Nanobody substitutions against a Geomicrobium phosphodiesterase

Target, RNA 2',3'-cyclic phosphodiesterase from Geomicrobium: MATHYFFGIHVPKETRAMILANRELQTAILPFKKQTHPSDYHITLKFFGQLSDELRNELIQSASELANKLKPFMINVEGIETFGLRNAPRVLYVETKLNQSLAQLQTMIEDEAKRLGIAKETRPYTPHITVARRFNGQAFTLPKTQINDRLHVVDFRLYEVRPNFIPRYHTVSQFTLKG

Starting nanobody, numbered sequentially along the chain: EVQLLESGGGLVQAGDSLRLSCAASGRTDSILRMGWFRQAPGKEREFVAAIRWIARFTYYADSVKGRFTISRDNAKNTVYLQMNSLKPEDTAIYYCAANTKVDQGKVYPESSYNYWGQGTQVTVSS

Predicted starting complex, target first:
Amino acid sequence: MATHYFFGIHVPKETRAMILANRELQTAILPFKKQTHPSDYHITLKFFGQLSDELRNELIQSASELANKLKPFMINVEGIETFGLRNAPRVLYVETKLNQSLAQLQTMIEDEAKRLGIAKETRPYTPHITVARRFNGQAFTLPKTQINDRLHVVDFRLYEVRPNFIPRYHTVSQFTLKG
Amino acid sequence: EVQLLESGGGLVQAGDSLRLSCAASGRTDSILRMGWFRQAPGKEREFVAAIRWIARFTYYADSVKGRFTISRDNAKNTVYLQMNSLKPEDTAIYYCAANTKVDQGKVYPESSYNYWGQGTQVTVSS
Repeated sequence: MATHYFFGIHVPKETRAMILANRELQTAILPFKKQTHPSDYHITLKFFGQLSDELRNELIQSASELANKLKPFMINVEGIETFGLRNAPRVLYVETKLNQSLAQLQTMIEDEAKRLGIAKETRPYTPHITVARRFNGQAFTLPKTQINDRLHVVDFRLYEVRPNFIPRYHTVSQFTLKG
Repeated sequence: EVQLLESGGGLVQAGDSLRLSCAASGRTDSILRMGWFRQAPGKEREFVAAIRWIARFTYYADSVKGRFTISRDNAKNTVYLQMNSLKPEDTAIYYCAANTKVDQGKVYPESSYNYWGQGTQVTVSS
């Protein structure tokens, strides 16, 4: 069983609490087969899958240097959306708005990974917080409730995926933005 | 579709220095990592050194650390192995190797390299 890794942004407890307190959203996740555990809420920056020890260590070193070039920034957490079919979505998520700072962070990560021989993602980057996946109901109506919050991005992390654990995503390394 | 050509081998005395070159041609834009392996008579081929092509991270076998330096020319598709303080046990055929496959990331196994040169002989006399 091979270990998977990704870079991501930790969702702080304030944003987690806001998600958990939204009753319409908590009802909307019930017909999905898999609800994201609140300790696992995150915003993915780049998924790697398997990494050799050498490549993982190189990514950690490069990420530390990258973090020294960027200042902490705010992102807006607003909206509830889906991926997949309108009536039978694959993923239910809380929207996080792409701004210049988040786009810069994500692009710099893609560029550094490319320098290390890791293919760039070709699809547009859509930052989000997954709350549920694998819909198992017959029909779905998107919640109309409002989410409007700000998330202070002060670091990003290398996560290791541990499929049979809670939390599922374990922080291997944390990169504080110091720019 | 990558070709590798080693040069710079020869006969030297213990304590001497020698610089090997490996010129890459063909689809060189696909190269992700280059390295050197060596094979002494009657022994298995062993890892010597490697460099990530763009990011320039370097790796060395314990037996050559501090004596050998791998580097790459910015203007040429060429990697070098500077071998200082040579010993008789460094005598071997030295092979240049390249990896063009995205999914590996492993540095040390020869199975992580998919293109190979013909080799150049280095002989270190006592």

Every structure and binding outcome here was predicted by modeling, and none was measured.

1. With I54D, Y59P and G105R present, the binder's predicted hold on the target loosened. In the starting design, binder Ile54 lay against target Arg115, binder Tyr59 rested on target Glu54 and hydrogen-bonded to Glu58, and the backbone of binder Gly105 bonded to target Ser52. The mutant could not be placed reliably. Proline lacks tyrosine's ring and hydroxyl, a plausible cost, but any of the substitutions could have been responsible.

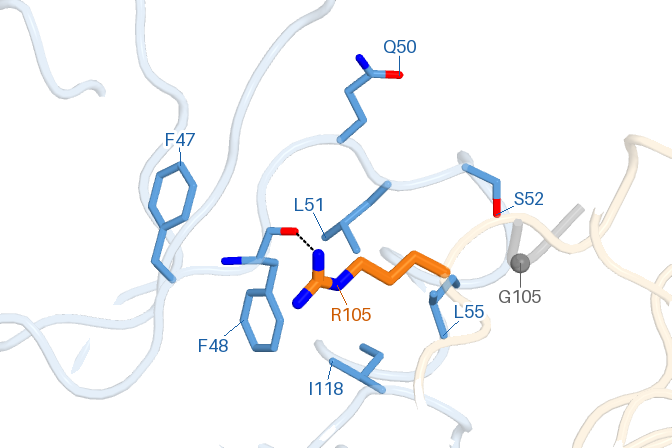
G105R near target Ser52 and Leu55, with the old residue gray, the new one orange and target residues blue. Dashes in these pictures mark polar contacts in a single prediction; the description keeps to bonds found in a majority of the models.

2. The V102K, K106Y, Y108H mutant looked like a step backward in predicted binding. Binder Val102 had grazed the target's Gly117 to Ala119 loop, binder Lys106 had brushed target Ser52 and Glu54, and binder Tyr108 had packed against that glutamate. No dependable pose emerged. A smaller ring at 108 or a charge beside the loop may have fitted poorly.

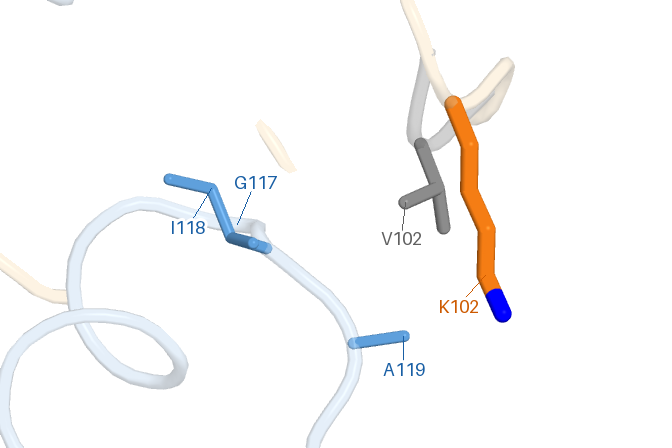
V102K overlaid on the parent pose, beside target Gly117, Ile118 and Ala119.

3. Combining L32E, F57Y and K106N impaired predicted binding. Binder Leu32 had sat against target Gly117, and binder Phe57 against target Glu58, Gln61 and Leu116, while binder Lys106 was peripheral. The new contacts were uncertain. Adding a glutamate and removing a lysine made the binder more negative, which probably suited this glutamate-rich site badly.

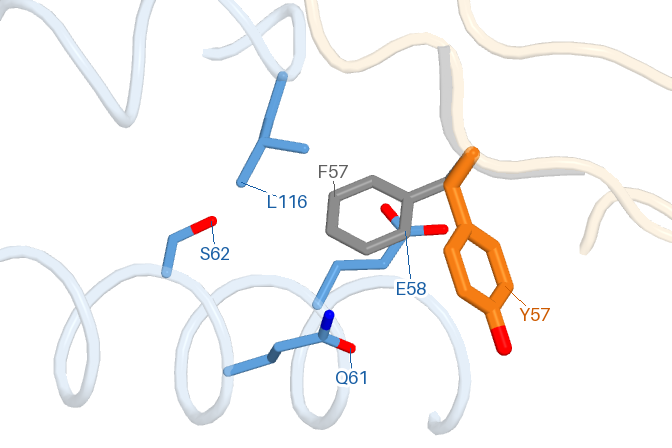
F57Y overlaid on the parent pose, among target Glu58, Gln61, Ser62 and Leu116.

4. Once R52S, Y59I and Y108R were in place, the modeled hold weakened. Binder Arg52 had formed a salt bridge with target Glu58, and binder Tyr59 and Tyr108 had covered target Glu54. The mutant had no convincing placement. Serine cannot supply the charge, nor isoleucine the hydroxyl that Tyr59 offered to Glu58, so that glutamate likely lost its polar partners.

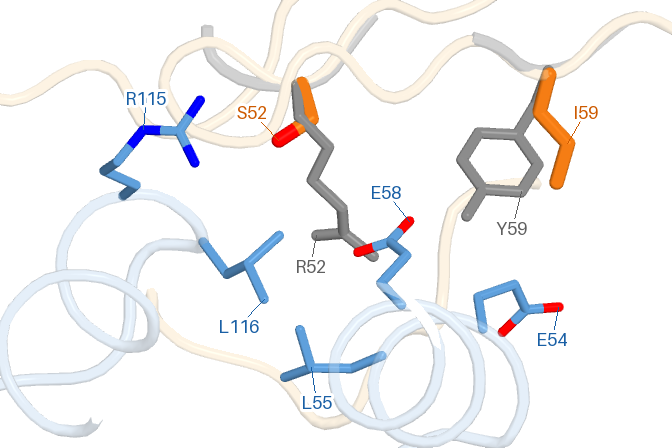
R52S and Y59I overlaid on the parent pose, near target Glu54, Leu55 and Glu58.

5. The L32T, R52M, V102S mutant looked like a predicted setback. Methionine kept much of binder Arg52's length but lacked the charge that had paired with target Glu58. Binder Leu32 and Val102, both near target Gly117, became smaller and more polar. Without a trustworthy pose, the missing charge was only a suspect, and the starting design remained the parent sequence.

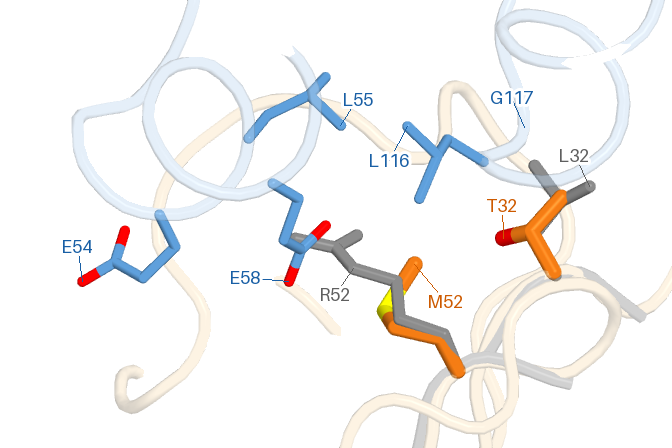
R52M and L32T overlaid on the parent pose, near target Glu58, Leu116 and Gly117.

6. With L32N, I54S and D103N together, predicted binding improved. Binder Asn32 still lay against target Gly117, while binder Ser54 only skimmed target Arg115 and Leu116. Binder Asp103 had lacked a stable partner, but Asn103 made a backbone-to-backbone hydrogen bond with target Gly117 and also bonded to the backbone of Ala119. Elsewhere, binder Arg56 gained a salt bridge with target Glu65. A neutral amide may approach the loop's carbonyls more easily than a carboxylate, though D103N was not tested alone. This mutant became the parent sequence.

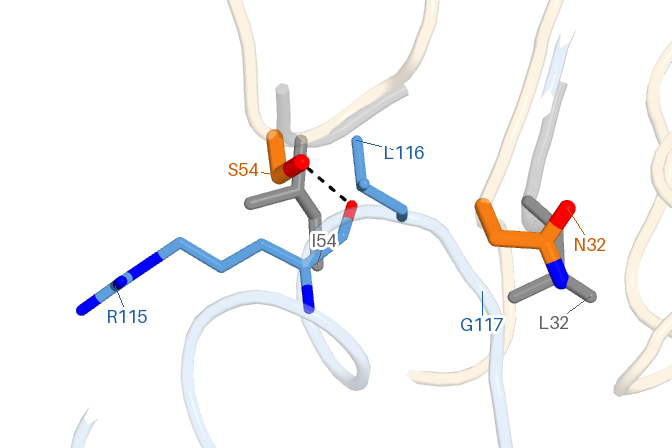
I54S and L32N beside target Arg115, Leu116 and Gly117.

7. With R52E, Y59N and Y108A present, the predicted hold loosened sharply. Binder Arg52, Tyr59 and Tyr108 had together engaged target Glu54 and Glu58, and no reliable arrangement replaced theirs. Reversing the charge at 52 would set one acid against another, while the shorter residues would remove aromatic packing from the same helix.

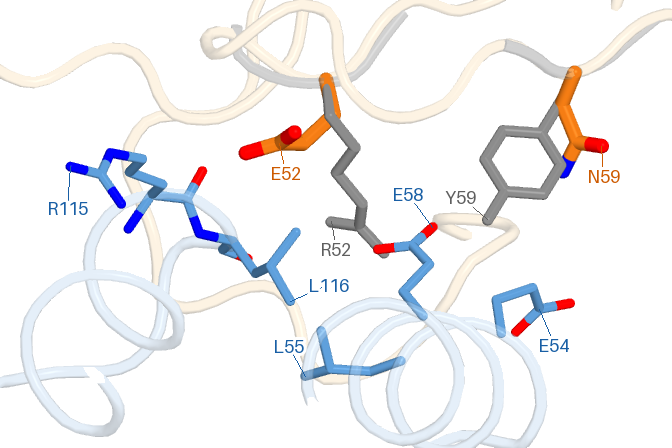
R52E and Y59N overlaid on the parent pose, near target Glu54 and Glu58.

8. The R52K, F57L, N103S mutant looked like a large step backward in the model, and its position on the target was unresolved. Lysine kept the charge of binder Arg52 but not the broad guanidinium group that had met target Glu58. Leucine lacked the flat face that binder Phe57 had offered target Gln61 and Leu116. Serine may have been too short to reproduce binder Asn103's bond to target Ala119. These modest changes may have added up.

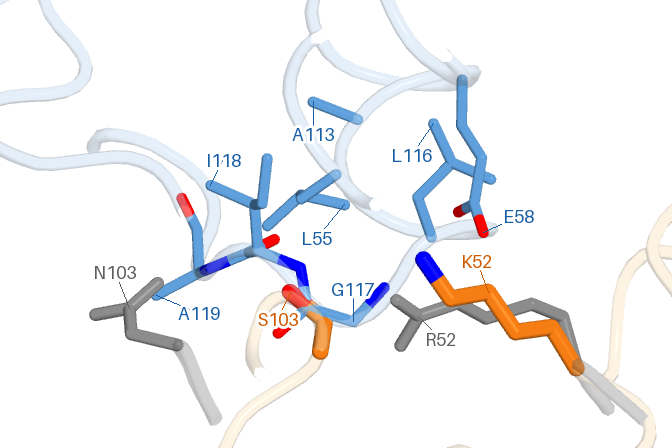
R52K and N103S overlaid on the parent pose, near target Glu58, Gly117 and Ala119.

9. The set R56L, F57L and G105L greatly impaired predicted binding. It removed the charge that binder Arg56 had paired with target Glu65, and the ring of binder Phe57. It also put a side chain on binder Gly105, whose backbone had bonded to target Ser52. Crowding there was plausible, but no credible pose was available to show it.

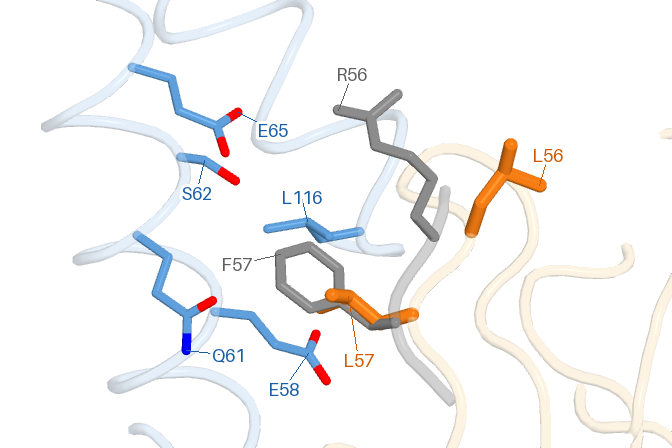
F57L and R56L overlaid on the parent pose, near target Gln61, Glu65 and Leu116.

10. When S54G, F57W and V102T were introduced, the computed hold became far weaker. Binder Ser54 and Val102 had made only glancing contacts, whereas binder Phe57 had nestled among target Glu58, Gln61 and Leu116. Tryptophan may have been too bulky for that space, although the mutant's placement was uncertain and glycine could also have made CDR2 floppier.

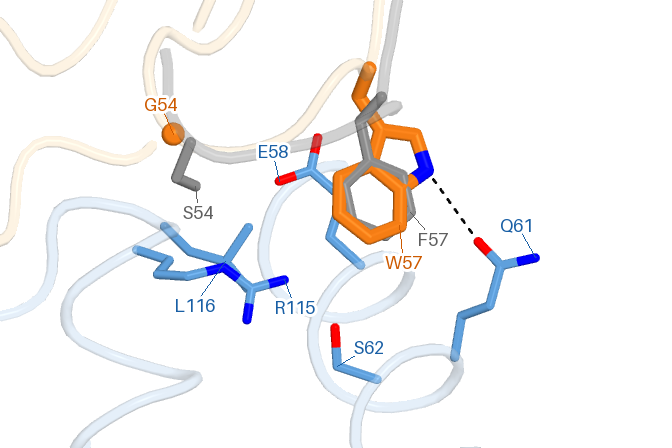
F57W and S54G near target Glu58, Gln61, Arg115 and Leu116.

11. The R56K mutant looked like an improvement in predicted binding. Binder Arg56 had formed a salt bridge with target Glu65, yet Lys56 found no lasting partner, and the binder shifted on the target. In the new pose, binder Asn32, Asn103, Gly105, Val107 and Tyr108 also lacked stable contacts, and binder Phe57 packed only against target Leu116. The contacts did not explain the gain. R56K was carried into the parent sequence.

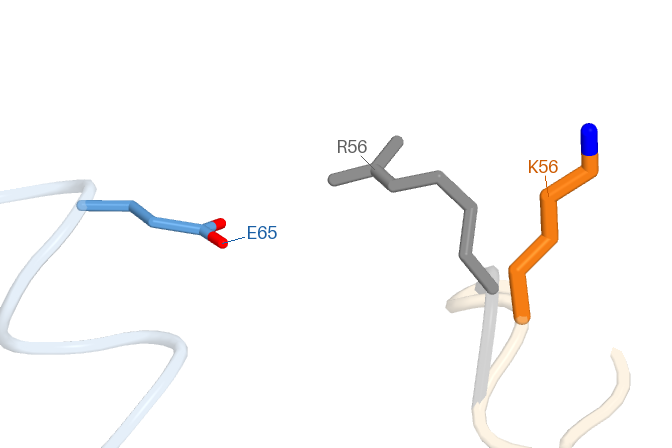
R56K shown with target Glu65.

12. Together, N103M, G105M and V107H severely impaired modeled binding and left no dependable pose. None of these binder positions had consistently touched the target in the shifted parent, so lost contacts did not account for the result. The larger side chains may instead have changed the shape of CDR3.

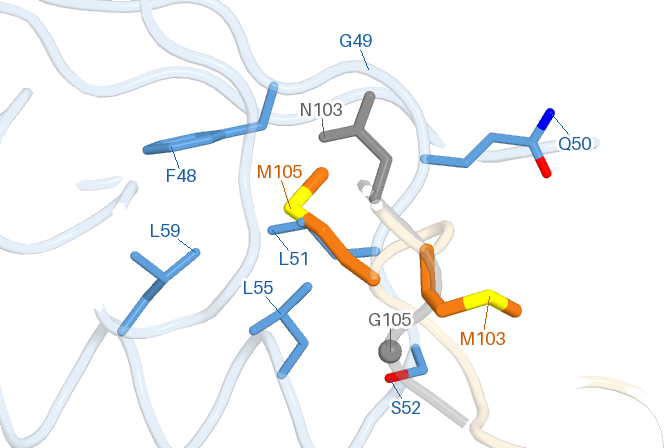
N103M and G105M overlaid on the parent pose, near target Gln50, Ser52 and Leu55.

13. With N32L present, the predicted hold loosened. Binder Asn32 had no persistent contact in the parent sequence, and the restored leucine only brushed target Asn57 and Gln61, rather than Gly117 as at the start. This single substitution suggested that a smaller polar residue suited the position better in this background, perhaps because leucine found little surface to bury against.

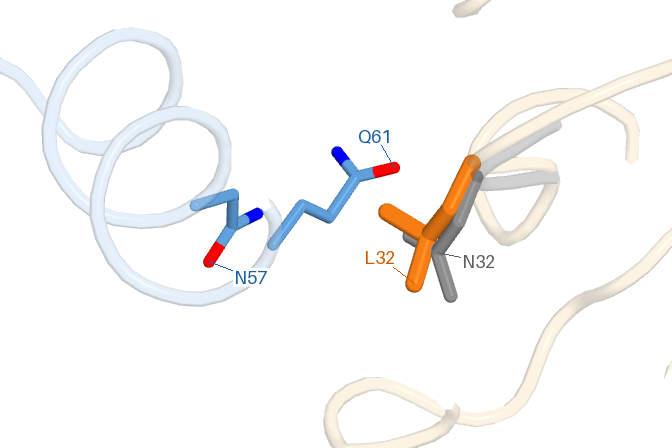
N32L near target Asn57 and Gln61, with the parent binder overlaid on the mutant's pose.

14. The S54I, G105P, Y108R mutant looked like a major predicted setback and could not be positioned with confidence. Binder Ser54 had just reached target Leu116, and binder Gly105 and Tyr108 had no regular partners, so contacts offered little explanation. Proline may have forbidden a CDR3 backbone shape that glycine allowed.

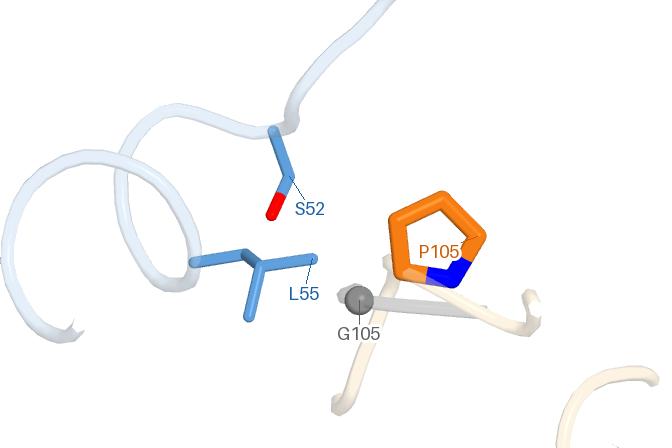
G105P beside target Ser52 and Leu55.

15. Combining N32L, S54Y and V107T strongly impaired predicted binding, with no reliable pose. Of the replaced binder residues, only Ser54 had a light contact, with target Leu116. N32L had already been unfavorable alone. The larger loss here may have reflected a bulky ring at 54 or added polarity at 107.

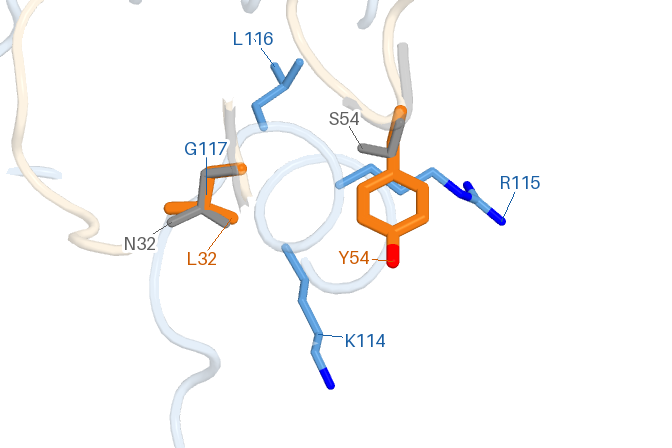
S54Y and N32L overlaid on the parent pose, along target Lys114 to Gly117.

16. With N103R, G105M and Y108N in place, the expected hold loosened greatly. The original binder residues had no stable target contacts in the parent sequence, and the mutant's placement was unresolved, leaving the cause unclear. As in other mutants that replaced binder Gly105, a disturbed CDR3 conformation was one possibility.

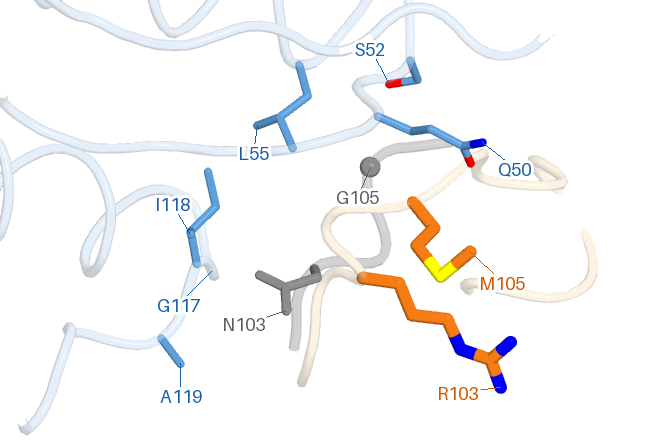
N103R and G105M near target Ser52, Leu55, Gly117 and Ala119.

17. The N32T, S54R, F57Y mutant looked like a step forward in predicted binding. The pose shifted again. Binder Thr32 settled against target Gly117, where Asn32 had lost contact, and binder Arg54 lay along target Arg115, where Ser54 had merely grazed Leu116. Despite their like charges, arginines can pack through their long side chains. Binder Tyr57 kept phenylalanine's contact with target Leu116, added packing against Glu58 and Gln61, and hydrogen-bonded to Ser62 and to the backbone of Glu58 and Ser62. Binder Arg52 and Tyr59 regained packing with target Glu58, and binder Lys56 formed a salt bridge with target Glu65. The new hydroxyl may have anchored the ring to the helix, but no substitution was isolated, and Tyr57 and Thr32 had each appeared in an unfavorable combination. This mutant became the parent sequence.

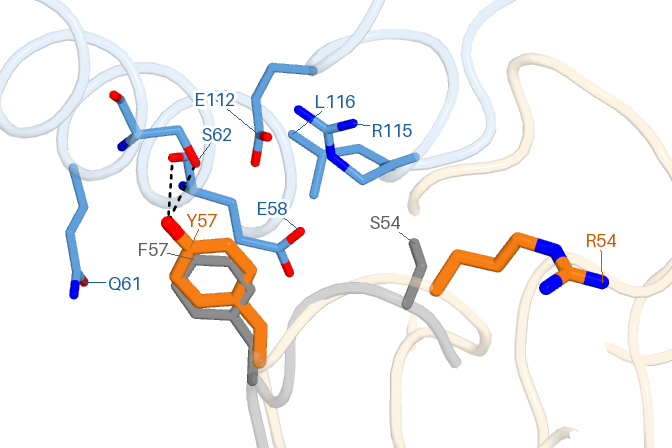
F57Y and S54R among target Glu58, Gln61, Ser62, Arg115 and Leu116.

18. K56T on its own impaired predicted binding. Binder Lys56 had paired with target Glu65, whereas the short, neutral Thr56 made no sustained contact. Losing the salt bridge was the likely cost in this pose, although mutant 11 had improved while losing that same pairing, so its value seemed to depend on context. Lys56 was kept.

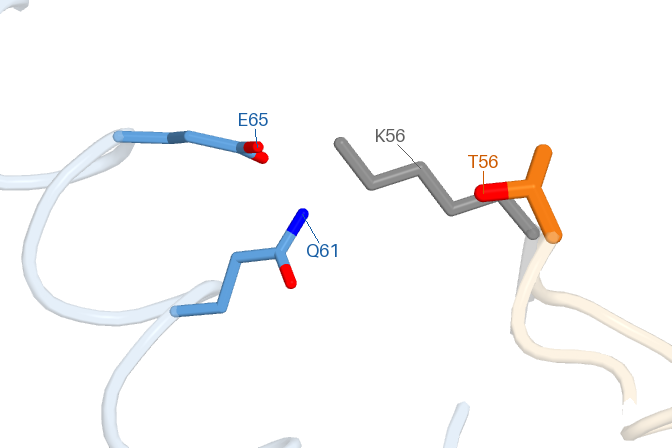
K56T near target Gln61 and Glu65.

The best design was mutant 17, which carried L32T, I54R, R56K, F57Y and D103N relative to the start. It was predicted to bind far better than the starting nanobody, through a confidently modeled interface.

Final sequence: EVQLLESGGGLVQAGDSLRLSCAASGRTDSITRMGWFRQAPGKEREFVAAIRWRAKYTYYADSVKGRFTISRDNAKNTVYLQMNSLKPEDTAIYYCAANTKVNQGKVYPESSYNYWGQGTQVTVSS

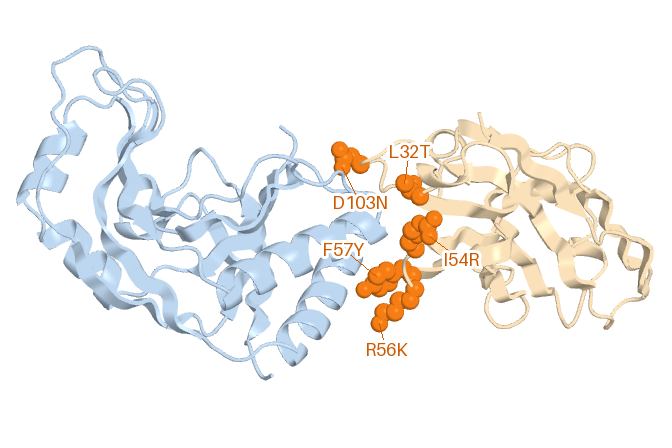
The final complex, with the target pale blue, the binder pale orange and side chains that differ from the start as orange spheres.

For this target, the predictions favored a positively charged, aromatic CDR2 facing the acidic helix. Binder Arg52 paired with target Glu58, and binder Lys56 with target Glu65. Tyrosines at binder positions 57 and 59 combined packing with hydrogen bonding, the first around target Glu58, Gln61, Ser62 and Leu116, and the second at Glu54 and Glu58. Binder Arg54 added a long side chain against target Arg115.

At the target's loops, the predictions favored compact, uncharged binder residues: Thr32 against target Gly117, Val102 against Ala119, Asn103 bonding to the backbone of both, and Gly105 offering its own backbone to target Ser52. Binder Val107 and Tyr108 supplied nonpolar and aromatic surface over target Glu54.

The predictions disfavored combinations that added acidic residues, replaced binder Arg52, Tyr59 or Tyr108, put leucine or tryptophan at 57, or gave position 105 a side chain. Those cautions remained inferences from grouped substitutions. Only the binder's preferences for lysine over arginine or threonine at 56, and for asparagine over leucine at 32, were tested singly, each in one background.